Engineer: The binder covers a helical surface on a DUF2630 family protein from Amycolatopsis, where leucines lie among charged side chains and histidines.

The target sequence is: MGPTSRAITDRLATLLDEEHDLRTRALHHGGGLSDTEQARLRKLEDELDAVMRLLEQRRALSVFDDNDGAAPADEN

The starting design, a 72-residue minibinder, is: SPEEILKRLEDELLRLFFERASKAVRWAKENLSKEDVEELVQSFINIIKRVAPKSEVGKELIEELRELGAEP

Predicted starting complex, target first:
């Protein structure tokens, strides 16, 4: 059971918003990001990459056919 | 001046945001309904309005997002 397309796009918007917020705070504070904030930024980049790979995989498998009432297909 | 440098750097961050948002919108146009694309574009526009309400670059990027979402 995977996330819906709306949930995925909401996640993308949230991740991009948070990334911008972190980079903007670093710019305005002059000292850059703390170690914790830098780790969070790296994790955000990884999460963005993972979401984009999930979307590409789902497109290739035609999982966006929106046939949610059917049982998952066998791996045959 | 320090003020001009800061403004330029803020604009560069906003352009980085726009580049990534544009990729997401282009993906959405190929994979999601028109309604989902419009909602995503509006979410990005709302973010720009919140974070850079007086930025001339921000206003320009909002119009570019609208155009990207409206393209066939």
């Amino acid at each position: 059971m995977g996330p819906t397309s709306r949930a995925i796009t909401d996640r993308l918007a949230t991740l991009l918003d948070e990334e911008h917020d972190l980079r903007t705070r670093a710019l305005h504070h002059g000292g850059g990001l703390s170690d914790t904030e830098q780790a969070r930024l790296r994790k955000l980049e990884d999460e963005l990459d993972a979401v984009m790979r999930l979307l590409e995989q789902r497109r290739a498998l035609s999982v966006f056919d929106d046939n949610d009432g059917a049982a998952p297909a066998d791996e045959n | 001046s320090p003020e001009e440098i800061l403004k330029r750097l803020e604009d560069e961050l906003l352009r980085l945001f726009f580049e990534r948002a544009s990729k997401a919108v282009r993906w959405a146009k190929e994979n999601l309904s028109k309604e989902d694309v419009e909602e995503l574009v509006q979410s990005f526009i709302n973010i720009i309005k919140r974070v850079a309400p007086k930025s001339e670059v921000g206003k320009e990027l909002i119009e570019e997002l609208r155009e990207l979402g409206a393209e066939p």

How do the two fit together?

Analyst: The binder's first helix runs from target L27 and H28, past target H20 and L16, to target L55 and R59. A loop then meets target S5, and the second helix returns along target T9, A13 and D17. These complexes are modeled, and every binding outcome is a prediction drawn from them, with nothing measured. Each mutant is compared with the template, the best design so far.

Engineer: How does the binder mutation L14->Q change affinity for the target?

Analyst: The prediction leaves it about unchanged. On the first helix, leucine only grazes target H20, whereas glutamine hydrogen-bonds to it, and binder V51 also gains contact with target T24. The new bond may merely replace one with water. The starting design remains the template.

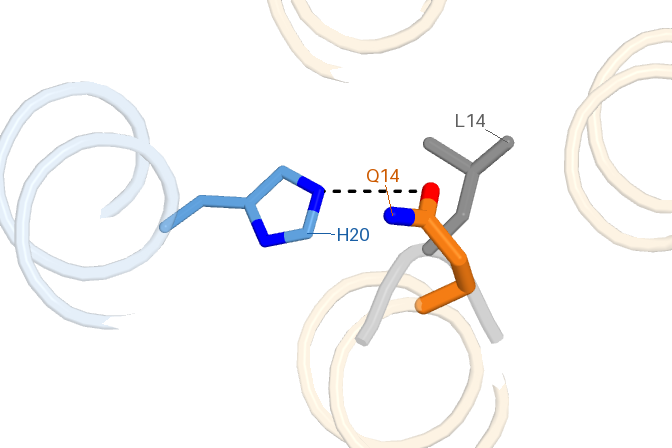
Binder L14->Q is shown beside target H20, with the old side chain gray, the new one orange and the target blue. Only one of the repeated predictions is pictured each time, with dashes for its possible hydrogen bonds; only those that persist from model to model count as bonds in the text.

Engineer: Would you classify binding with F17->K as increased, decreased or unchanged?

Analyst: Sharply decreased, by prediction. Binder F17, midway along the first helix, rests against target L16 and H20. The lysine mutant cannot be placed reliably on the target, so its contacts are unknown, but a flexible, charged chain is plausibly a poor substitute for a broad nonpolar ring. F17 stays.

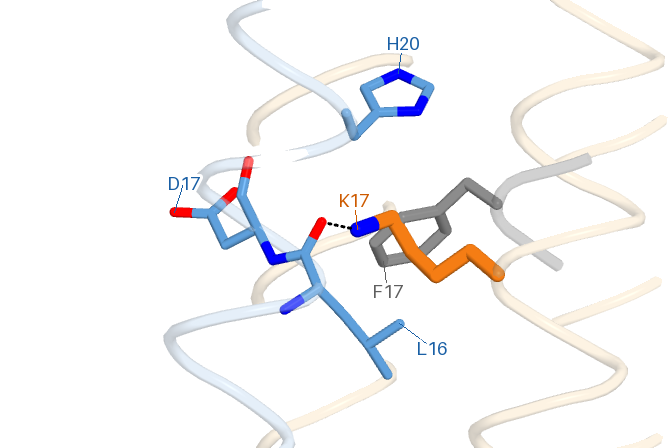
Binder F17->K is shown with target L16, D17 and H20.

Engineer: If the N31->Y mutant were built, would it beat the template at binding?

Analyst: Most likely yes, according to the models. At the end of the first helix, asparagine touches only target R59, while tyrosine reaches target L55 and R58 as well. Its ring probably suits the leucine and the hydrocarbon stems of the arginines. This mutant becomes the template.

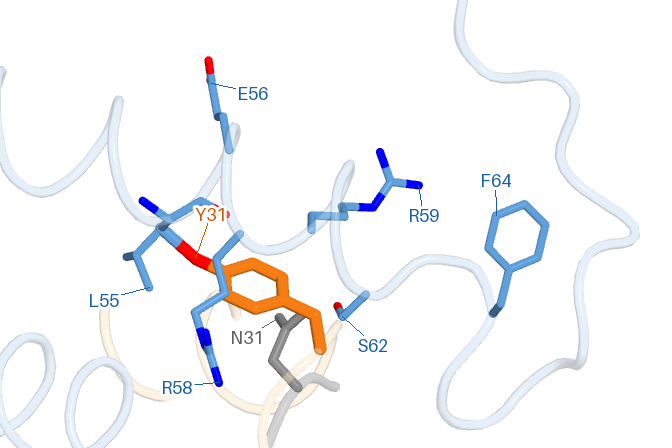
Binder N31->Y appears with target L55, E56, R58, R59, S62 and F64.

Engineer: Does V51->R make the association less stable?

Analyst: No, predicted stability is about the same. Valine on the second helix contacts target H20. Arginine keeps that contact and adds salt bridges to target D17 and D21. The cost of pulling charges from water and ordering a long side chain may cancel their benefit. The template keeps V51.

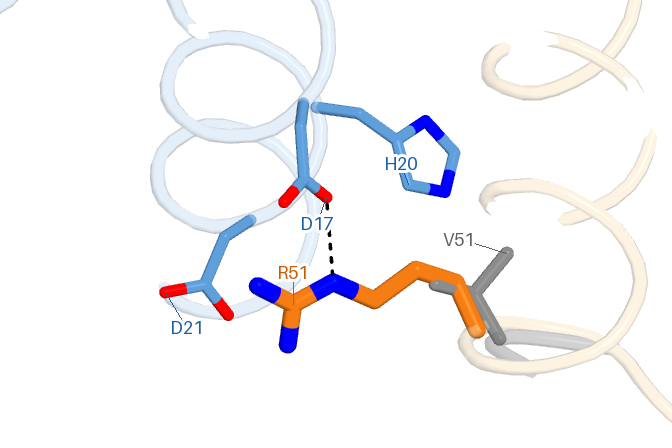
Binder V51->R is drawn with target D17, H20 and D21.

Engineer: Rate F17->D: helps, hurts or neutral?

Analyst: It hurts predicted binding badly. Aspartate touches and hydrogen-bonds to target H20, and binder L32 picks up target M1, but the ring's contact with target L16 is gone. Since both charges fare poorly here, nonpolar cover for that leucine seems to be what matters. F17 is retained.

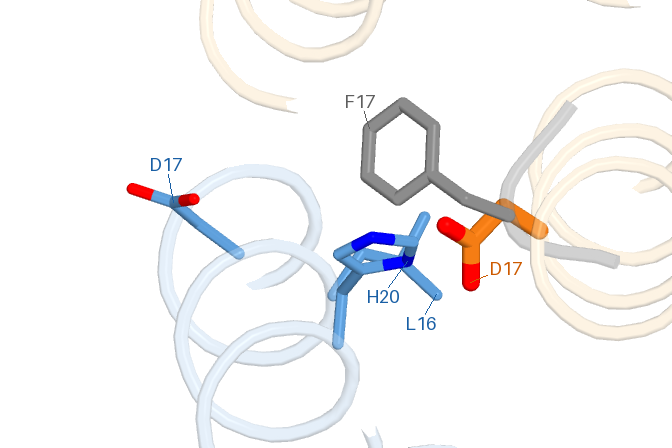
Binder F17->D appears alongside target L16, D17 and H20.

Engineer: Is binding weaker or stronger with I47->M?

Analyst: Much weaker, as computed. Both side chains sit on the second helix against target A13 and D17, so the contacts don't explain the drop. The template keeps isoleucine.

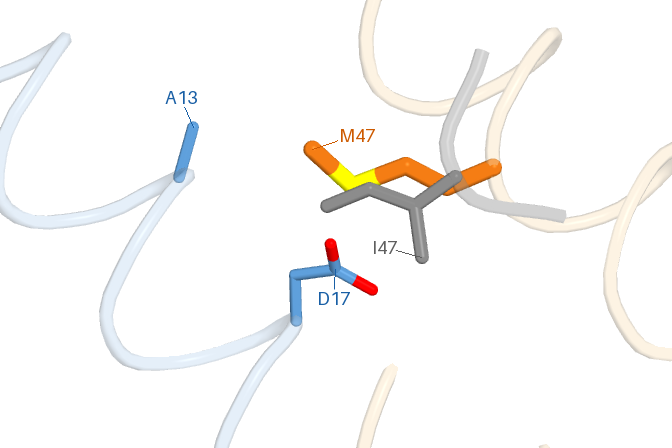
Binder I47->M is shown with target A13 and D17.

Engineer: What does Y31->V do to affinity?

Analyst: It is predicted to raise it. Valine holds on to target R58 and R59 but gives up the tyrosine's contact with target L55. Meanwhile binder A24 meets target L12, and binder W27 reaches target R59. Both tyrosine and valine offer more nonpolar surface than the original asparagine, and the smaller valine may let the neighboring helix settle more snugly. V31 goes into the template.

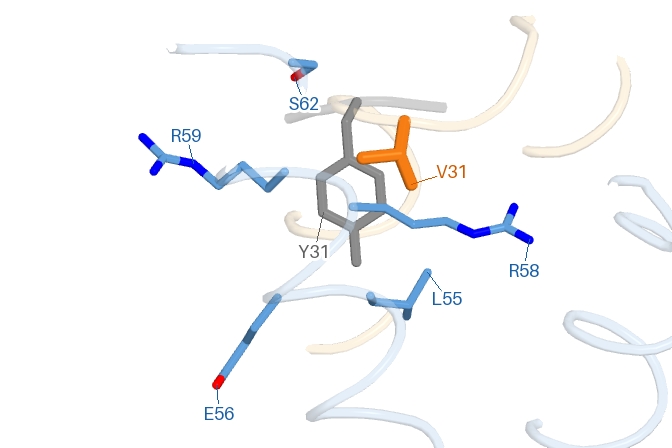
Binder Y31->V is drawn with target L55, E56, R58, R59 and S62.

Engineer: With L13->I, is binding increased, decreased or unchanged?

Analyst: Essentially unchanged in the prediction. Binder L13, on the first helix, lies against target R23 and L27. Isoleucine keeps both and adds target H20, while binder R20 gains packing against target E19. The two similarly sized hydrocarbons apparently do the same job, and L13 stays.

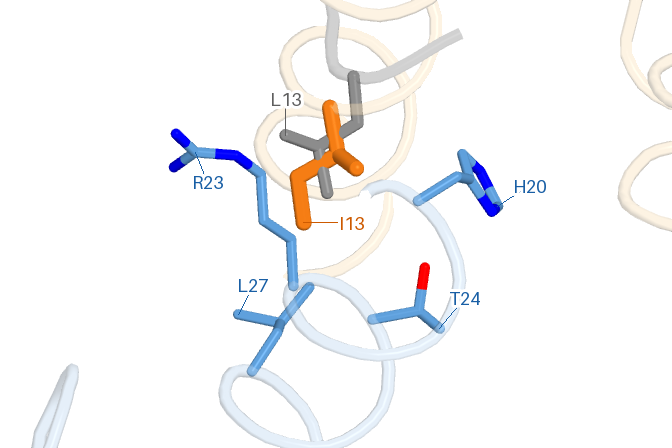
Binder L13->I appears with target H20, R23, T24 and L27.

Engineer: Assuming F44->Y were built, would it outdo the template?

Analyst: Probably not; it is predicted to fall far short. Either ring on the second helix contacts target A13 and L16. Farther away, binder W27 loses target M52 and E56 while gaining a hydrogen bond to the backbone of target L55, and binder V31 loses target R58. The added hydroxyl may be hard to accommodate in this nonpolar spot, shifting the binder. F44 is kept.

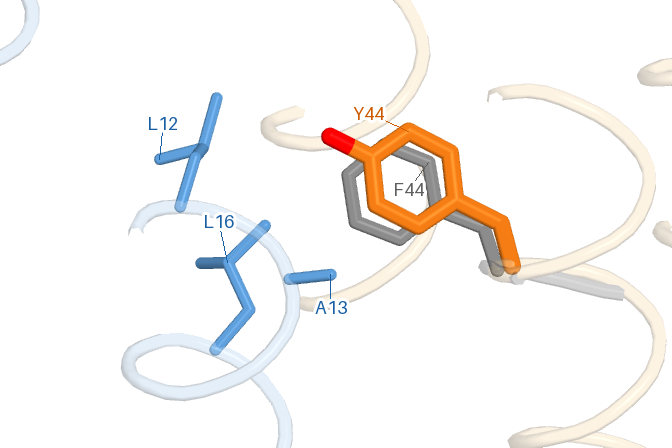
Binder F44->Y is shown with target L12, A13 and L16.

Engineer: Does L32->H destabilize the association?

Analyst: Yes, the complex is expected to be far less stable. Binder L32, in the loop, touches target S5, whereas histidine finds no lasting partner on the target. Binder A24 also loses target L12, binder W27 loses target E56, and binder V31 loses target R58. That spread suggests the leucine helps seat this whole end of the binder, and it stays.

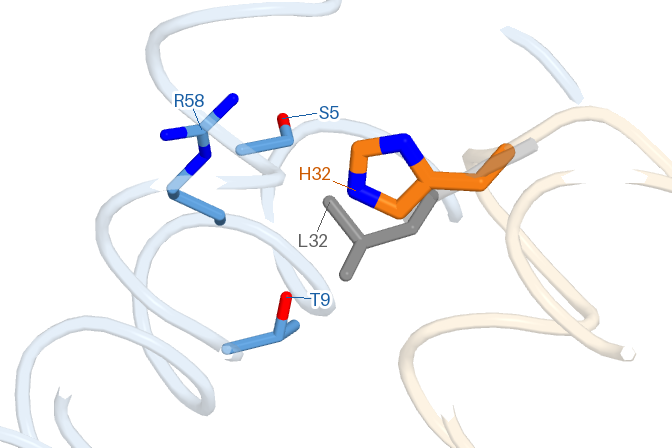
Binder L32->H is drawn with target S5, T9 and R58.

Engineer: Does L9->K help, hurt or come out neutral?

Analyst: Neutral, in the models. Early in the first helix, leucine and lysine both lean on target L27, lysine presumably through its hydrocarbon stem. Binder L6 loses contact with target H28 at no evident cost. The template is unchanged.

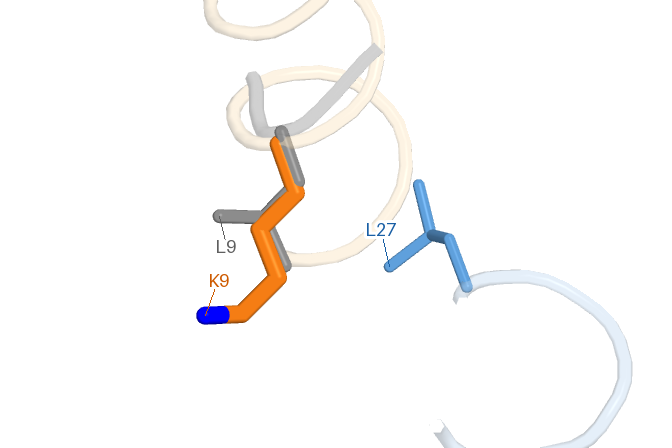
Binder L9->K appears beside target L27.

Engineer: Weaker or stronger: the binder with E10->D?

Analyst: Weaker, by prediction. Glutamate on the first helix hydrogen-bonds to target H28. Aspartate keeps that bond and also presses against the histidine, so no lost contact accounts for the result. Being one carbon shorter, it may bond with poorer geometry, and it generally favors helices less. E10 remains.

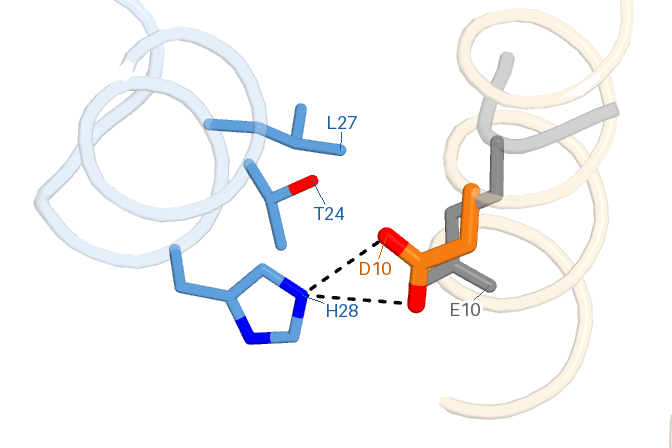
Binder E10->D is shown with target T24, L27 and H28.

Engineer: How does F44->V change affinity?

Analyst: Computed affinity stays about level. Valine loses the ring's contacts with target A13 and L16 and makes no steady ones itself. Elsewhere, binder V31 and L32 gain target L55, binder W27 loses target L55 and R59, and binder R20 shifts its packing from target L16 to E19. This rearrangement may compensate. The ring thus looks dispensable, which suggests that tyrosine suffers from its extra bulk or polarity. The template keeps F44.

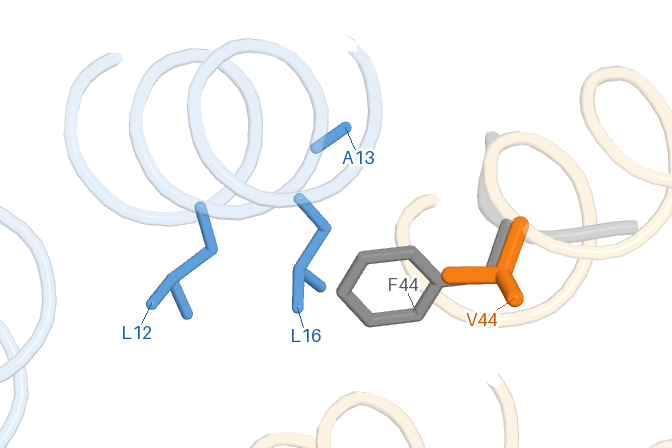
Binder F44->V is drawn with target L12, A13 and L16.

Engineer: Classify binding with W27->K: increased, decreased or unchanged?

Analyst: Increased, the models predict. Tryptophan, late in the first helix, lies across target M52, L55, E56 and R59. Lysine still contacts the methionine and leucine and forms a salt bridge with target E56. Binder L32 gains target L55, and binder R20 adds packing against target E19. A nonpolar stem with a positive tip seems to suit this greasy patch with an acidic edge, even though it puts binder K27 near target R59 and binder E30 near target E56, both pairs of like charges. K27 joins the template.

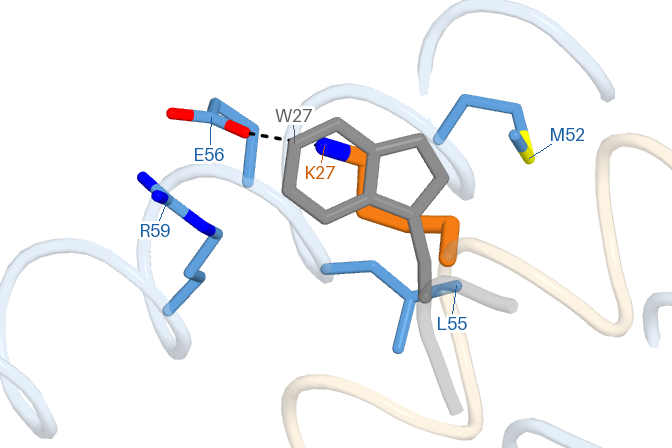
Binder W27->K appears with target M52, L55, E56 and R59.

Engineer: If L9->K were built on this template, would it bind better?

Analyst: Probably not; they are predicted to be even. Lysine again preserves the contact with target L27, while binder V31 gains target L55 and binder K23 loses target M52. The position tolerates lysine in both backgrounds, but L9 stays.

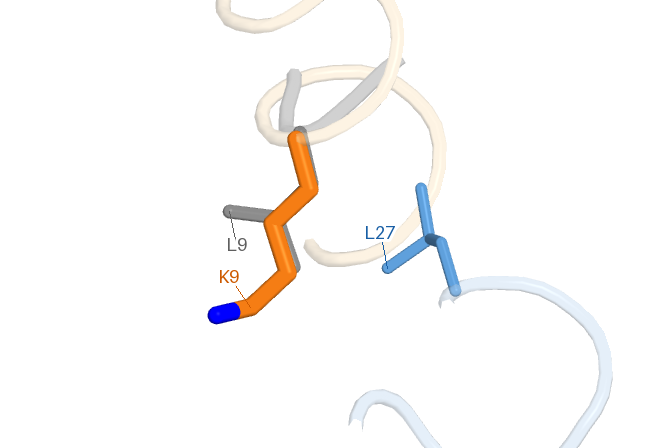
Binder L9->K is shown next to target L27.

Engineer: Does I47->H make the association less stable?

Analyst: No, modeled stability is much the same. Histidine keeps target D17, gives up target A13, and touches and hydrogen-bonds to target H20. Binder R50 switches its salt bridge from target D17 to D21, and binder V31 gains target L55. The new bond may supply compensation that methionine lacks at this position. I47 is retained.

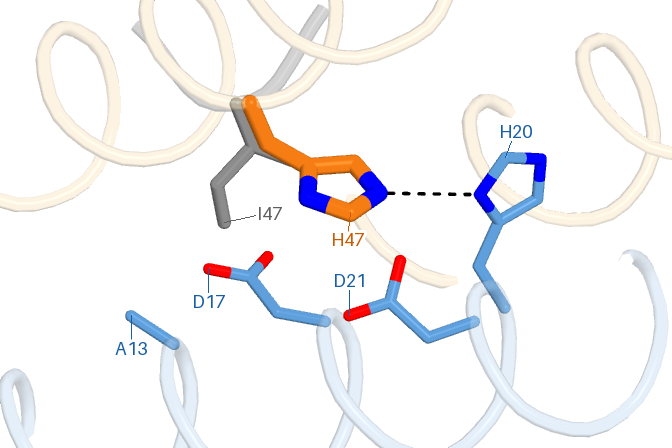
Binder I47->H is drawn with target A13, D17, H20 and D21.

Engineer: Which design ranks best overall?

Analyst: The one carrying W27->K and N31->V relative to the start. Its predicted binding is far better than the starting design's, and its interface is modeled with confidence.

Its sequence is: SPEEILKRLEDELLRLFFERASKAVRKAKEVLSKEDVEELVQSFINIIKRVAPKSEVGKELIEELRELGAEP

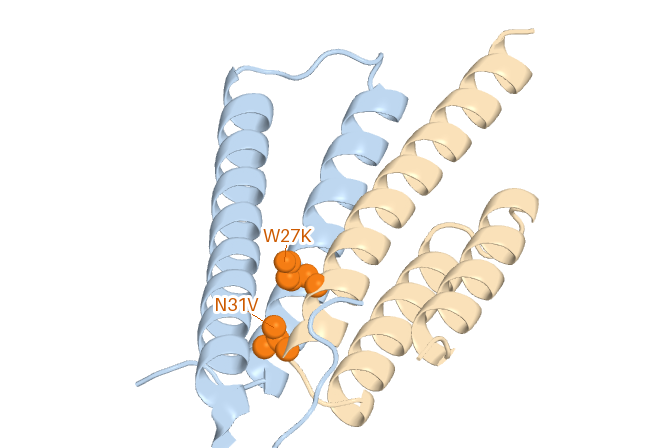
The whole final complex shows the target in pale blue and the binder in pale orange, with the changed side chains, binder K27 and V31, as orange spheres.

Engineer: What does this target want from a binder?

Analyst: The predictions favor nonpolar anchors at binder F17, against target L16 and H20, and at binder L32 in the loop. At binder position 27 they favor lysine, which spans target M52 and L55 and pairs with target E56. At binder position 31, beside target R58 and R59, compact valine ranks above tyrosine, and tyrosine above asparagine. Glutamate is preferred at binder position 10, facing target H28. Binder R20, E30 and R50 supply further salt bridges, though no mutant tests their worth.

The models are more permissive elsewhere, accepting binder K9, I13, Q14, V44, H47 or R51 individually, so an added hydrogen bond or salt bridge does not by itself promise a gain. The binder choices they disfavor are a charge at position 17, histidine at 32, tyrosine at 44, methionine at 47 and, less severely, aspartate at 10.